Engineer: The target is a putative C-type lectin from Nematocera, possibly one domain of it: MCVRFVTVLLLSYFISFSQGDFNAEYEITGNKSIYISKIKKNWFDAVDYCKNNGYNLATIENEQEDSEIINILNKVKPGEQIWIGGFRHPNEHPFRWVINFKKIDSTVYTNWQPTQPNYAAGNELCVEYWNYPAKSNIFKWNDRKCGLEQIFICEHRNTKSKKGKSFMEYNYFPDSSVVVNSEINGQ

The starting design is a 69-residue minibinder: MTLEELIDQVKNVLEAYENSPDDSVYDEEMKETFKEIISELENGETVSGKKLKKYKKGRENLIKRVRKQ

A model of the two together, with the target as the first chain:
């Protein structure tokens, strides 16, 4: 009886965290899946929400990824403002992706609105998809105040298992030889 | 992720700390730890769980600094 009860609770808990507040899983190029939220969060809570579900707030690494995500957004969230994983540190000049802290500068793919980013603005430190021109079905990147509550996109790289071991999981159970070996195939 | 990708991530976090105007003892300790992690990974050595925990906290602190603005 207790074993049955515990098993049911664990399964319910697991399902809720994985799918509760997302519409669907969308597979895109690069063995990546995206999940578009049904709920609104500020940027920081969106980062944490994605991480707590085993995902990350989305990166946009190339034109093909961007185009595929935009096509999905135009079908399911037209006209919305949507958090993605770009941010700027307060005393930092370049924007970075939160998943890997890689700079978002002229050496990588970008899709900024023509006047953005404006490093003189001061308080718009987080990155969103935004229709530009307004009311078009053209999404571009815009910087925005991080405290605004918006829908957001989580990403997950499709590997052996969503719950498979990764470098970050081994941080809590260190085995030096295993840590080095597992990162070859993980996130 | 590949080993090279992991090394690049730690280098990116180190760069973010190097660009910080804060010369605190905390930031200097974090930068030293990240340099050690990079060296260990580049040499094919193991990285201790203690250093990996510091790396995770160091990333979280950079995000917290954004919130304080």
């Amino acid at each position: 009886m207790c074993v049955r009860f515990v098993t049911v609770l664990l399964l319910s808990y697991f399902i809720s965290f994985s799918q509760g507040d997302f519409n669907a899983e969308y597979e895109i190029t690069g063995n990546k899946s995206i999940y578009i939220s049904k709920i609104k969060k500020n940027w920081f809570d969106a980062v944490d929400y994605c991480k707590n579900n085993g995902y990350n707030l989305a990166t946009i690494e190339n034109e093909q990824e961007d185009s595929e995500i935009i096509n999905i957004l135009n079908k399911v969230k037209p006209g919305e403002q949507i958090w993605i994983g770009g941010f700027r540190h307060p005393n930092e000049h370049p924007f970075r992706w939160v998943i890997n802290f890689k700079k978002i500068d002229s050496t990588v793919y970008t899709n900024w609105q023509p006047t953005q980013p404006n490093y003189a603005a001061g308080n718009e430190l987080c990155v969103e998809y935004w229709n530009y021109p307004a009311k078009s079905n053209i999404f571009k990147w815009n910087d925005r105040k991080c405290g605004l509550e918006q829908i957001f996109i989580c990403e997950h790289r499709n590997t052996k298992s969503k719950k498979g071991k990764s470098f970050m999981e081994y941080n809590y159970f260190p085995d030096s030889s295993v840590v080095v070996n597992s990162e070859i195939n993980g996130q | 992720m590949t080993l090279e990708e992991l090394i690049d991530q730690v280098k990116n976090v180190l760069e973010a700390y190097e660009n910080s105007p804060d010369d605190s003892v905390y930031d200097e300790e974090m930068k030293e730890t990240f340099k050690e992690i990079i060296s260990e990974l580049e040499n094919g050595e193991t990285v201790s769980g203690k250093k990996l925990k510091k790396y995770k906290k160091g990333r979280e602190n950079l995000i917290k600094r954004v919130r304080k603005q």

How does it sit?

Analyst: All structures and binding changes here are computed predictions, unconfirmed by measurement. Binder helices 1 and 3 lie mostly against target loops. On helix 1, N12 hydrogen-bonds to the backbone of target N100, V13 rests on target F101, and E15 forms salt bridges with target R96 and K103. On helix 3, R59 bonds to the backbone of target V98 and I99, while L62, I63 and V66 cover a largely aromatic patch including target F44, F87, H89 and F101.

Engineer: Would S20Q make a stronger or a weaker candidate?

Analyst: Stronger, by prediction. This binder loop serine has no stable contact, whereas the longer glutamine grazes target H89 and H93. The pose shifts and binder A16 gains target F101, so the benefit may be indirect. This variant becomes the baseline.

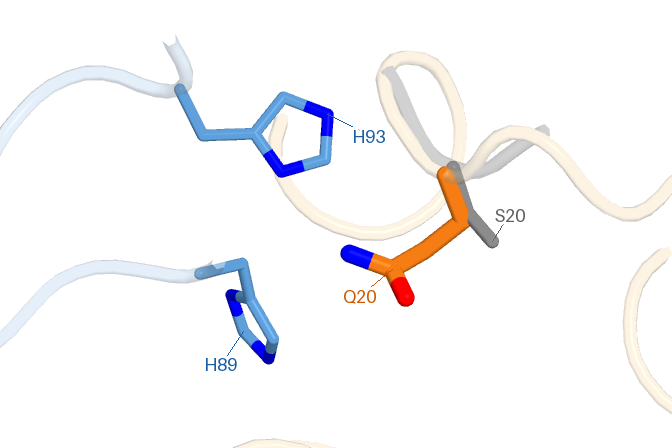
S20Q near target H89 and H93, with the old side chain gray, the new one orange and target residues blue. Each close-up shows one of several predicted models, with close polar atoms joined by dashes; the description keeps to bonds found in a majority of the models.

Engineer: Is N12K with A16Y and V66L expected to keep, gain or lose binding?

Analyst: Likely to lose a great deal. Lysine gives up the hydrogen bond to target N100. Tyrosine reaches target F87 and H89, and leucine adds target R88, but binder I63 leaves target W43. The extra bulk may displace the helices, though no single mutation can be blamed.

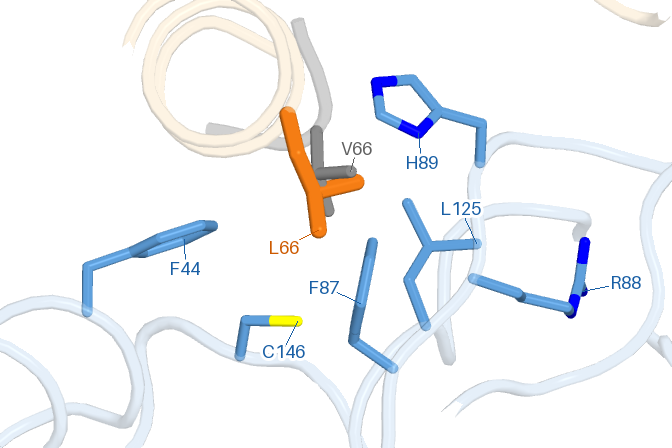
V66L among target F44, F87, R88, H89 and L125.

Engineer: Would ordering L52T give me a better binder?

Analyst: No, a far worse one is predicted. Binder L52, on helix 3, has no regular target contact, yet the variant cannot be placed reliably. Contacts don't explain this; the small, branched threonine may unsettle the binder's fold.

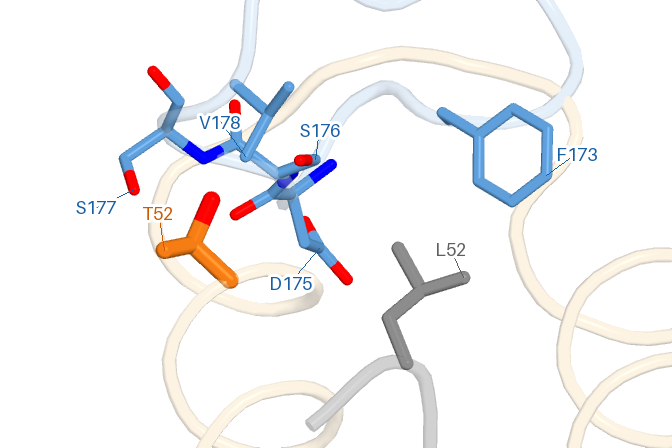
L52T overlaid on the earlier pose, near target F173 and D175.

Engineer: Would one anticipate K53E binding less well than the baseline?

Analyst: No, comparable binding is expected. Neither side chain at this helix 3 position engages the target, which probably makes the charge reversal tolerable. The baseline keeps lysine.

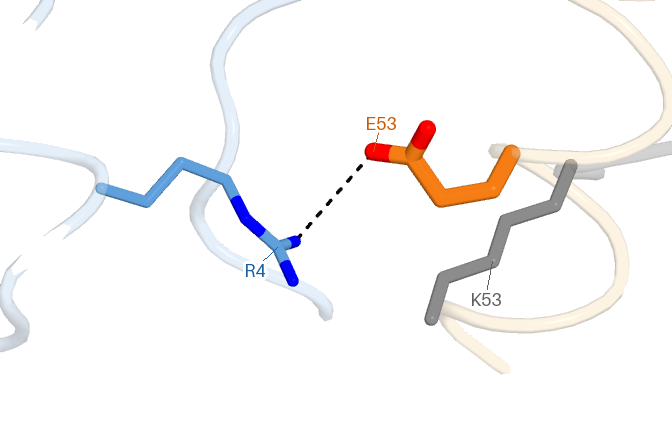
K53E with target R4.

Engineer: Should M1N, L62T and R65L go into affinity maturation?

Analyst: No; together they are predicted to undermine binding. Threonine keeps the binder's backbone bond to target H89 but loses leucine's packing against it. Binder position 65 skims that histidine either way, and position 1 loses faint contacts with target E169 and I184. Thinner coverage of the aromatic patch may be the cost, since binder I63 also leaves target F87.

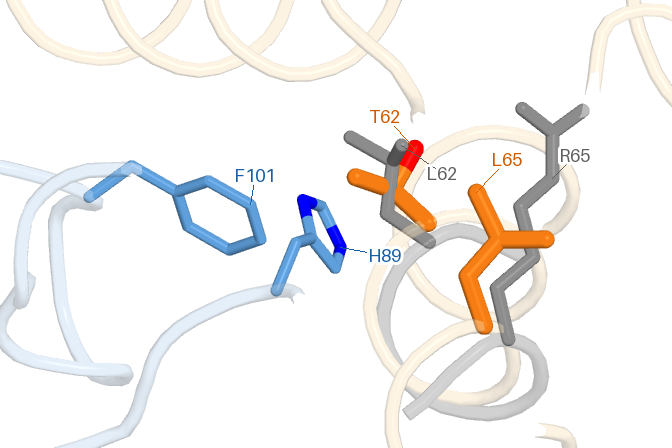
L62T and R65L beside target H89 and F101.

Engineer: Is E15R with N19K and R65K an upgrade?

Analyst: No, a large predicted downgrade. Arginine forfeits binder E15's salt bridges to target R96 and K103. Lysine at 19, also on helix 1, brings positive charge near that same pair, and the backbone bond to target H93 disappears. Binder position 65 stays marginal. Charge repulsion is a plausible cause.

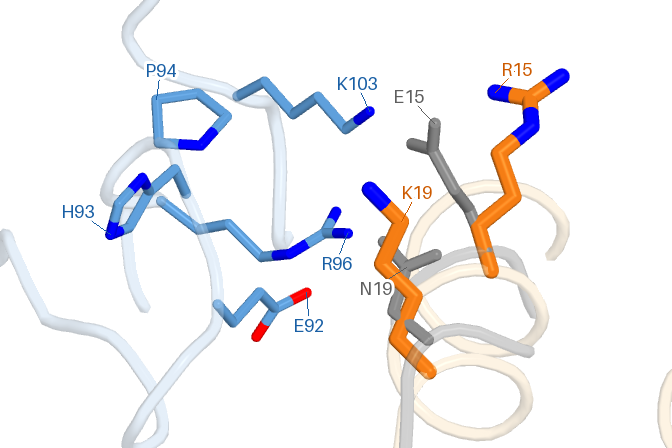
N19K and E15R near target E92, R96 and K103.

Engineer: Would V13I, N19D and V66P make a stronger or a weaker candidate?

Analyst: Much weaker, as modelled. Isoleucine still meets target F101, and aspartate forms a salt bridge with target R96. Proline keeps valine's neighbours but may distort helix 3, which would fit binder I63 losing target F87 and binder Q69 losing target P90.

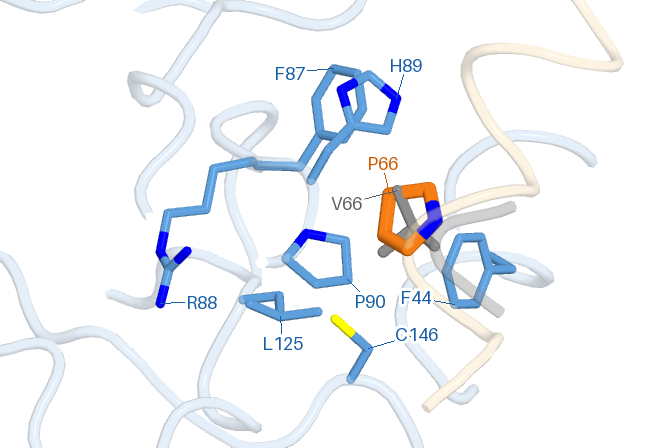
V66P among target F44, F87, H89 and L125.

Engineer: Is Q69N expected to keep, gain or lose binding?

Analyst: Likely to keep it. The binder's terminal residue, now shorter, still lies against target P90 but misses target L125, a contact that appears dispensable here. The baseline stands.

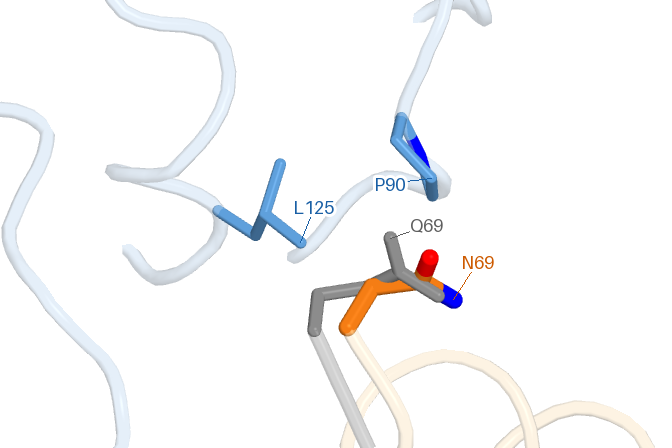
Q69N beside target P90 and L125.

Engineer: Would ordering M1Q, L41F and V66R give me a better binder?

Analyst: No, the prediction is far worse, with no dependable pose. Binder M1 only brushes the target and L41, on helix 2, has no steady contact. Binder V66, however, nestles among target F44, F87, H89 and L125, a mostly nonpolar site that probably suits a long, charged arginine poorly.

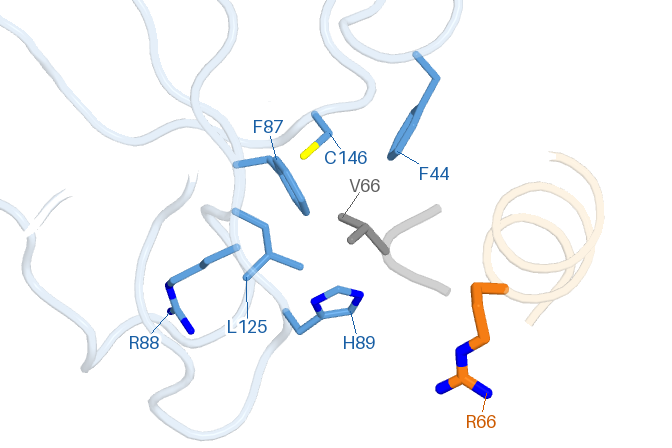
V66R overlaid on the earlier pose, among target F44, F87, H89 and L125.

Engineer: Would one anticipate weaker binding from T2Y, Q9S and E15Q?

Analyst: No, comparable binding is predicted. Tyrosine, near the binder's N-terminus, grazes target M168, and serine preserves helix 1's contact with target N100. Glutamine replaces binder E15's salt bridges with a hydrogen bond to target R96, suggesting a neutral polar partner can suffice. None is carried forward.

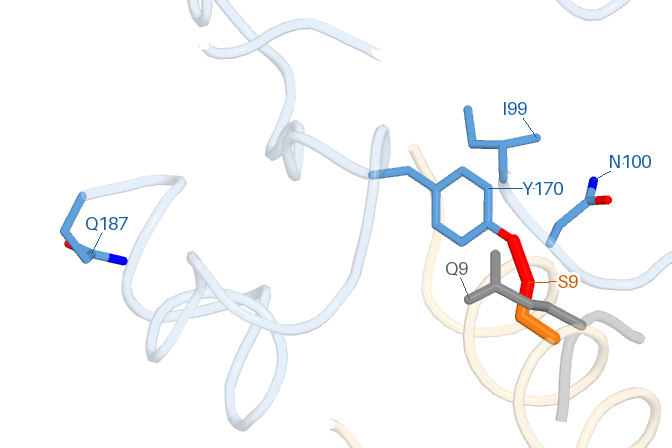
Q9S near target I99 and N100.

Engineer: Should N12V go into affinity maturation?

Analyst: No; it is computed to undermine binding severely. Valine contacts target F101 and K102, but its side chain cannot hydrogen-bond to target N100. Binder R59 also loses its bond to target V98. Because this round changes only N12, it suggests that the asparagine anchors the surrounding interface.

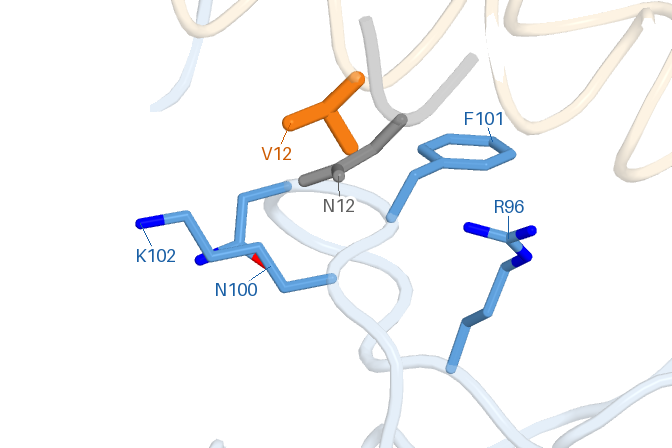
N12V beside target N100, F101 and K102.

Engineer: Is Q9M an upgrade?

Analyst: More of a sidegrade in the predictions, so the baseline stays. Methionine rests on target N100 just as glutamine and serine do; this contact seems undemanding about chemistry.

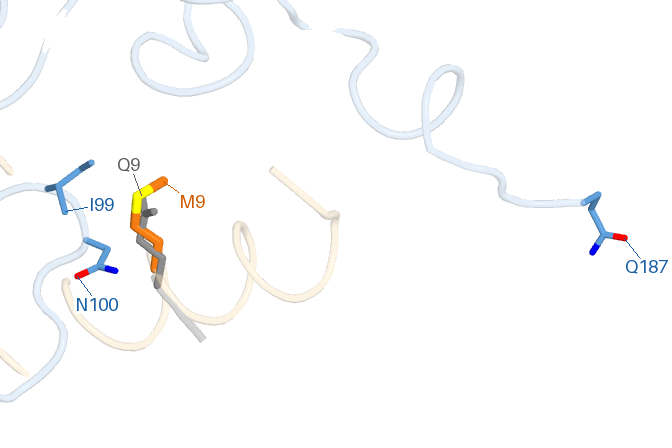
Q9M near target I99, N100 and Q187.

Engineer: Would A16S, L52P and R67T make a stronger or a weaker candidate?

Analyst: Far weaker, by prediction, and no trustworthy pose emerges. In the baseline, binder A16 fits against target R96 and F101, while binder R67 lies on target F44 and pairs with target D45. Threonine cannot make that salt bridge, serine adds polarity, and proline may break helix 3. Any could contribute.

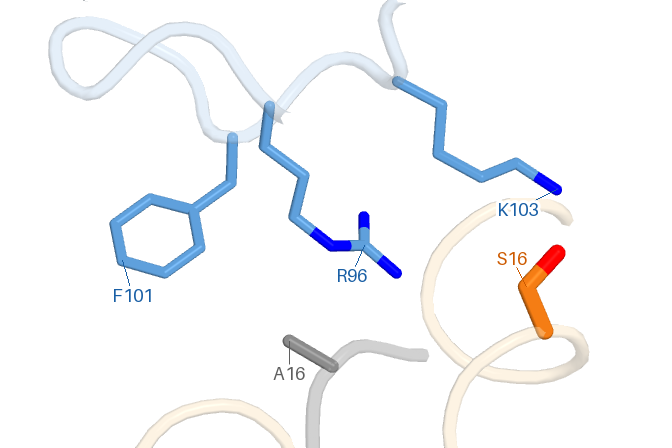
A16S overlaid on the earlier pose, near target R96, F101 and K103.

Engineer: Is N19P with R59A and R65M expected to keep, gain or lose binding?

Analyst: Likely to lose heavily; the modelled placement is uncertain. Alanine cannot supply binder R59's bonds to the backbone of target V98 and I99, and proline may disturb helix 1 near target H93. Binder R65 has little contact to lose.

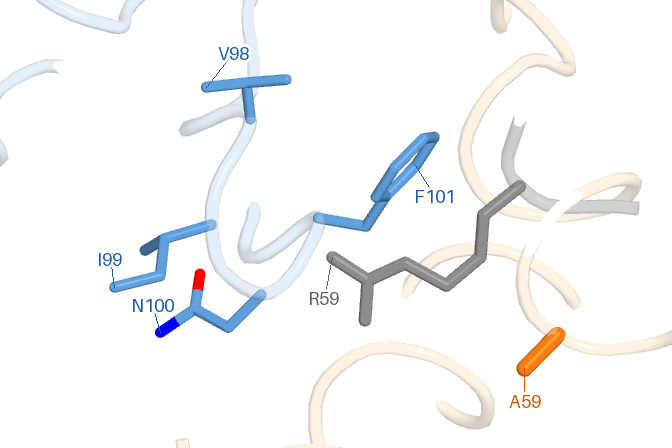
R59A overlaid on the earlier pose, beside target V98, I99 and F101.

Engineer: Would ordering M1A, L3V and L62G give me a better binder?

Analyst: No, a much worse one is expected. The N-terminal mutations shed light contacts with target M168, E169 and I184. Glycine retains the backbone bond to target H89 but has no side chain to cover target H89 and F101, and it may loosen the helix.

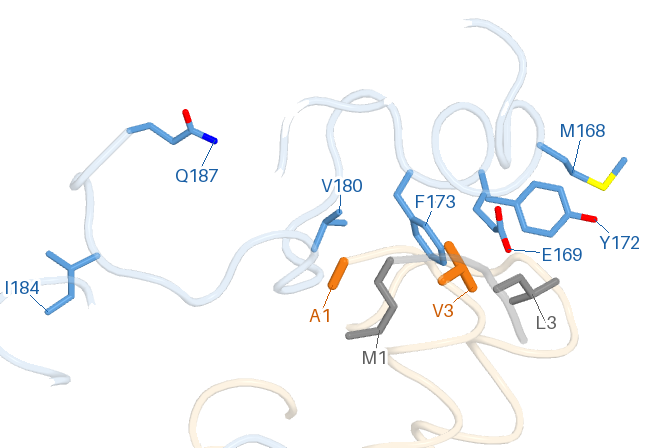
M1A and L3V near target M168, E169 and I184.

Engineer: Would one anticipate I63S, V66L and Q69K binding less well than the baseline?

Analyst: Yes, much weaker binding is predicted. Serine loses isoleucine's contacts with target F44, V98 and F101, leucine trades target L125 for R88, and lysine leaves the target. Binder R59's hydrogen bonds go too. A small polar residue probably fills the centre of this hydrophobic patch poorly, though the round doesn't isolate it.

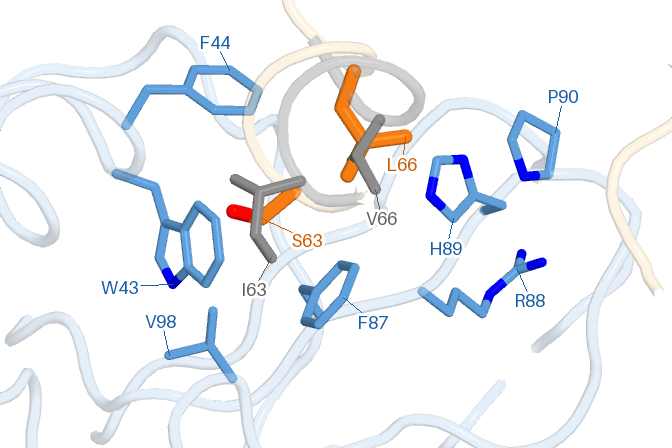
V66L and I63S among target W43, F44, F87, H89 and V98.

Engineer: Should L6K, Y55F and K56Q go into affinity maturation?

Analyst: Yes; they are predicted to boost binding. None of these positions has a steady target contact in the baseline. Now lysine on helix 1 lies against target Y172 and F173, phenylalanine on helix 3 meets target F173, and glutamine brushes target K51, P174 and D175. Binder V10 and L41 also close around target F173. Enclosing that ring in nonpolar groups, presumably including lysine's carbon chain, may outweigh losses such as binder R59's bond to target I99. The mutations share the credit and join the baseline.

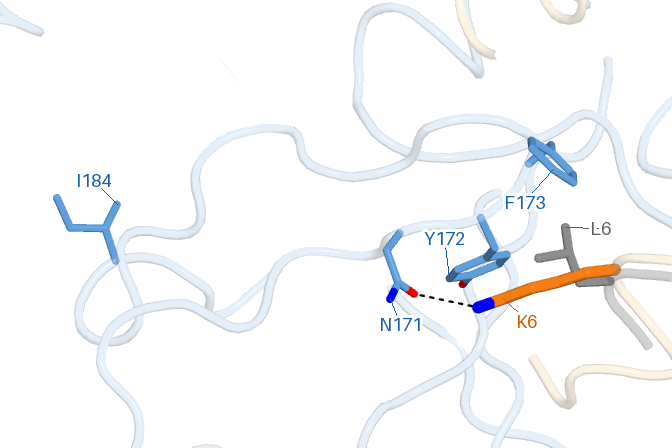
L6K beside target Y172 and F173.

Engineer: Which design comes out best overall?

Analyst: The best predicted binder carries S20Q, L6K, Y55F and K56Q, and its interface is modelled with confidence: MTLEEKIDQVKNVLEAYENQPDDSVYDEEMKETFKEIISELENGETVSGKKLKKFQKGRENLIKRVRKQ

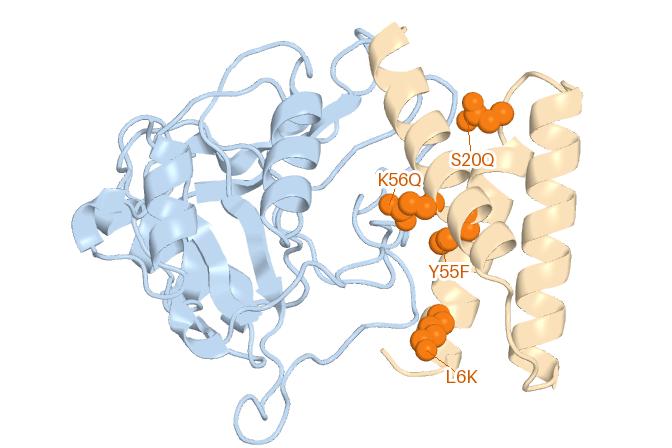
The final complex, with the target pale blue, the binder pale orange and side chains changed from the start as orange spheres.

Engineer: What does this target want from a binder?

Analyst: The predictions favor aliphatic side chains at binder L62, I63 and V66, covering the patch around target F44, F87, H89 and F101, with binder V13 and a small A16 alongside. They favor hydrogen bonds from binder N12 and R59 to the target backbone at N100 and V98. Binder position 15 suits an acidic or neutral polar residue facing target R96 and K103, while binder R67 pairs with target D45. The best design also has glutamine at 20 and surrounds target F173 with binder K6, V10, L41, L52 and F55.

Binder positions 9, 53 and 69 tolerate the single mutations tried, whereas N12V and L52T are each costly alone. With less certainty, because the mutations come in groups, the predictions disfavor positive charge near target R96 and K103, prolines in the binder's helices, smaller residues at binder 59, 62 or 63, and larger ones at 66.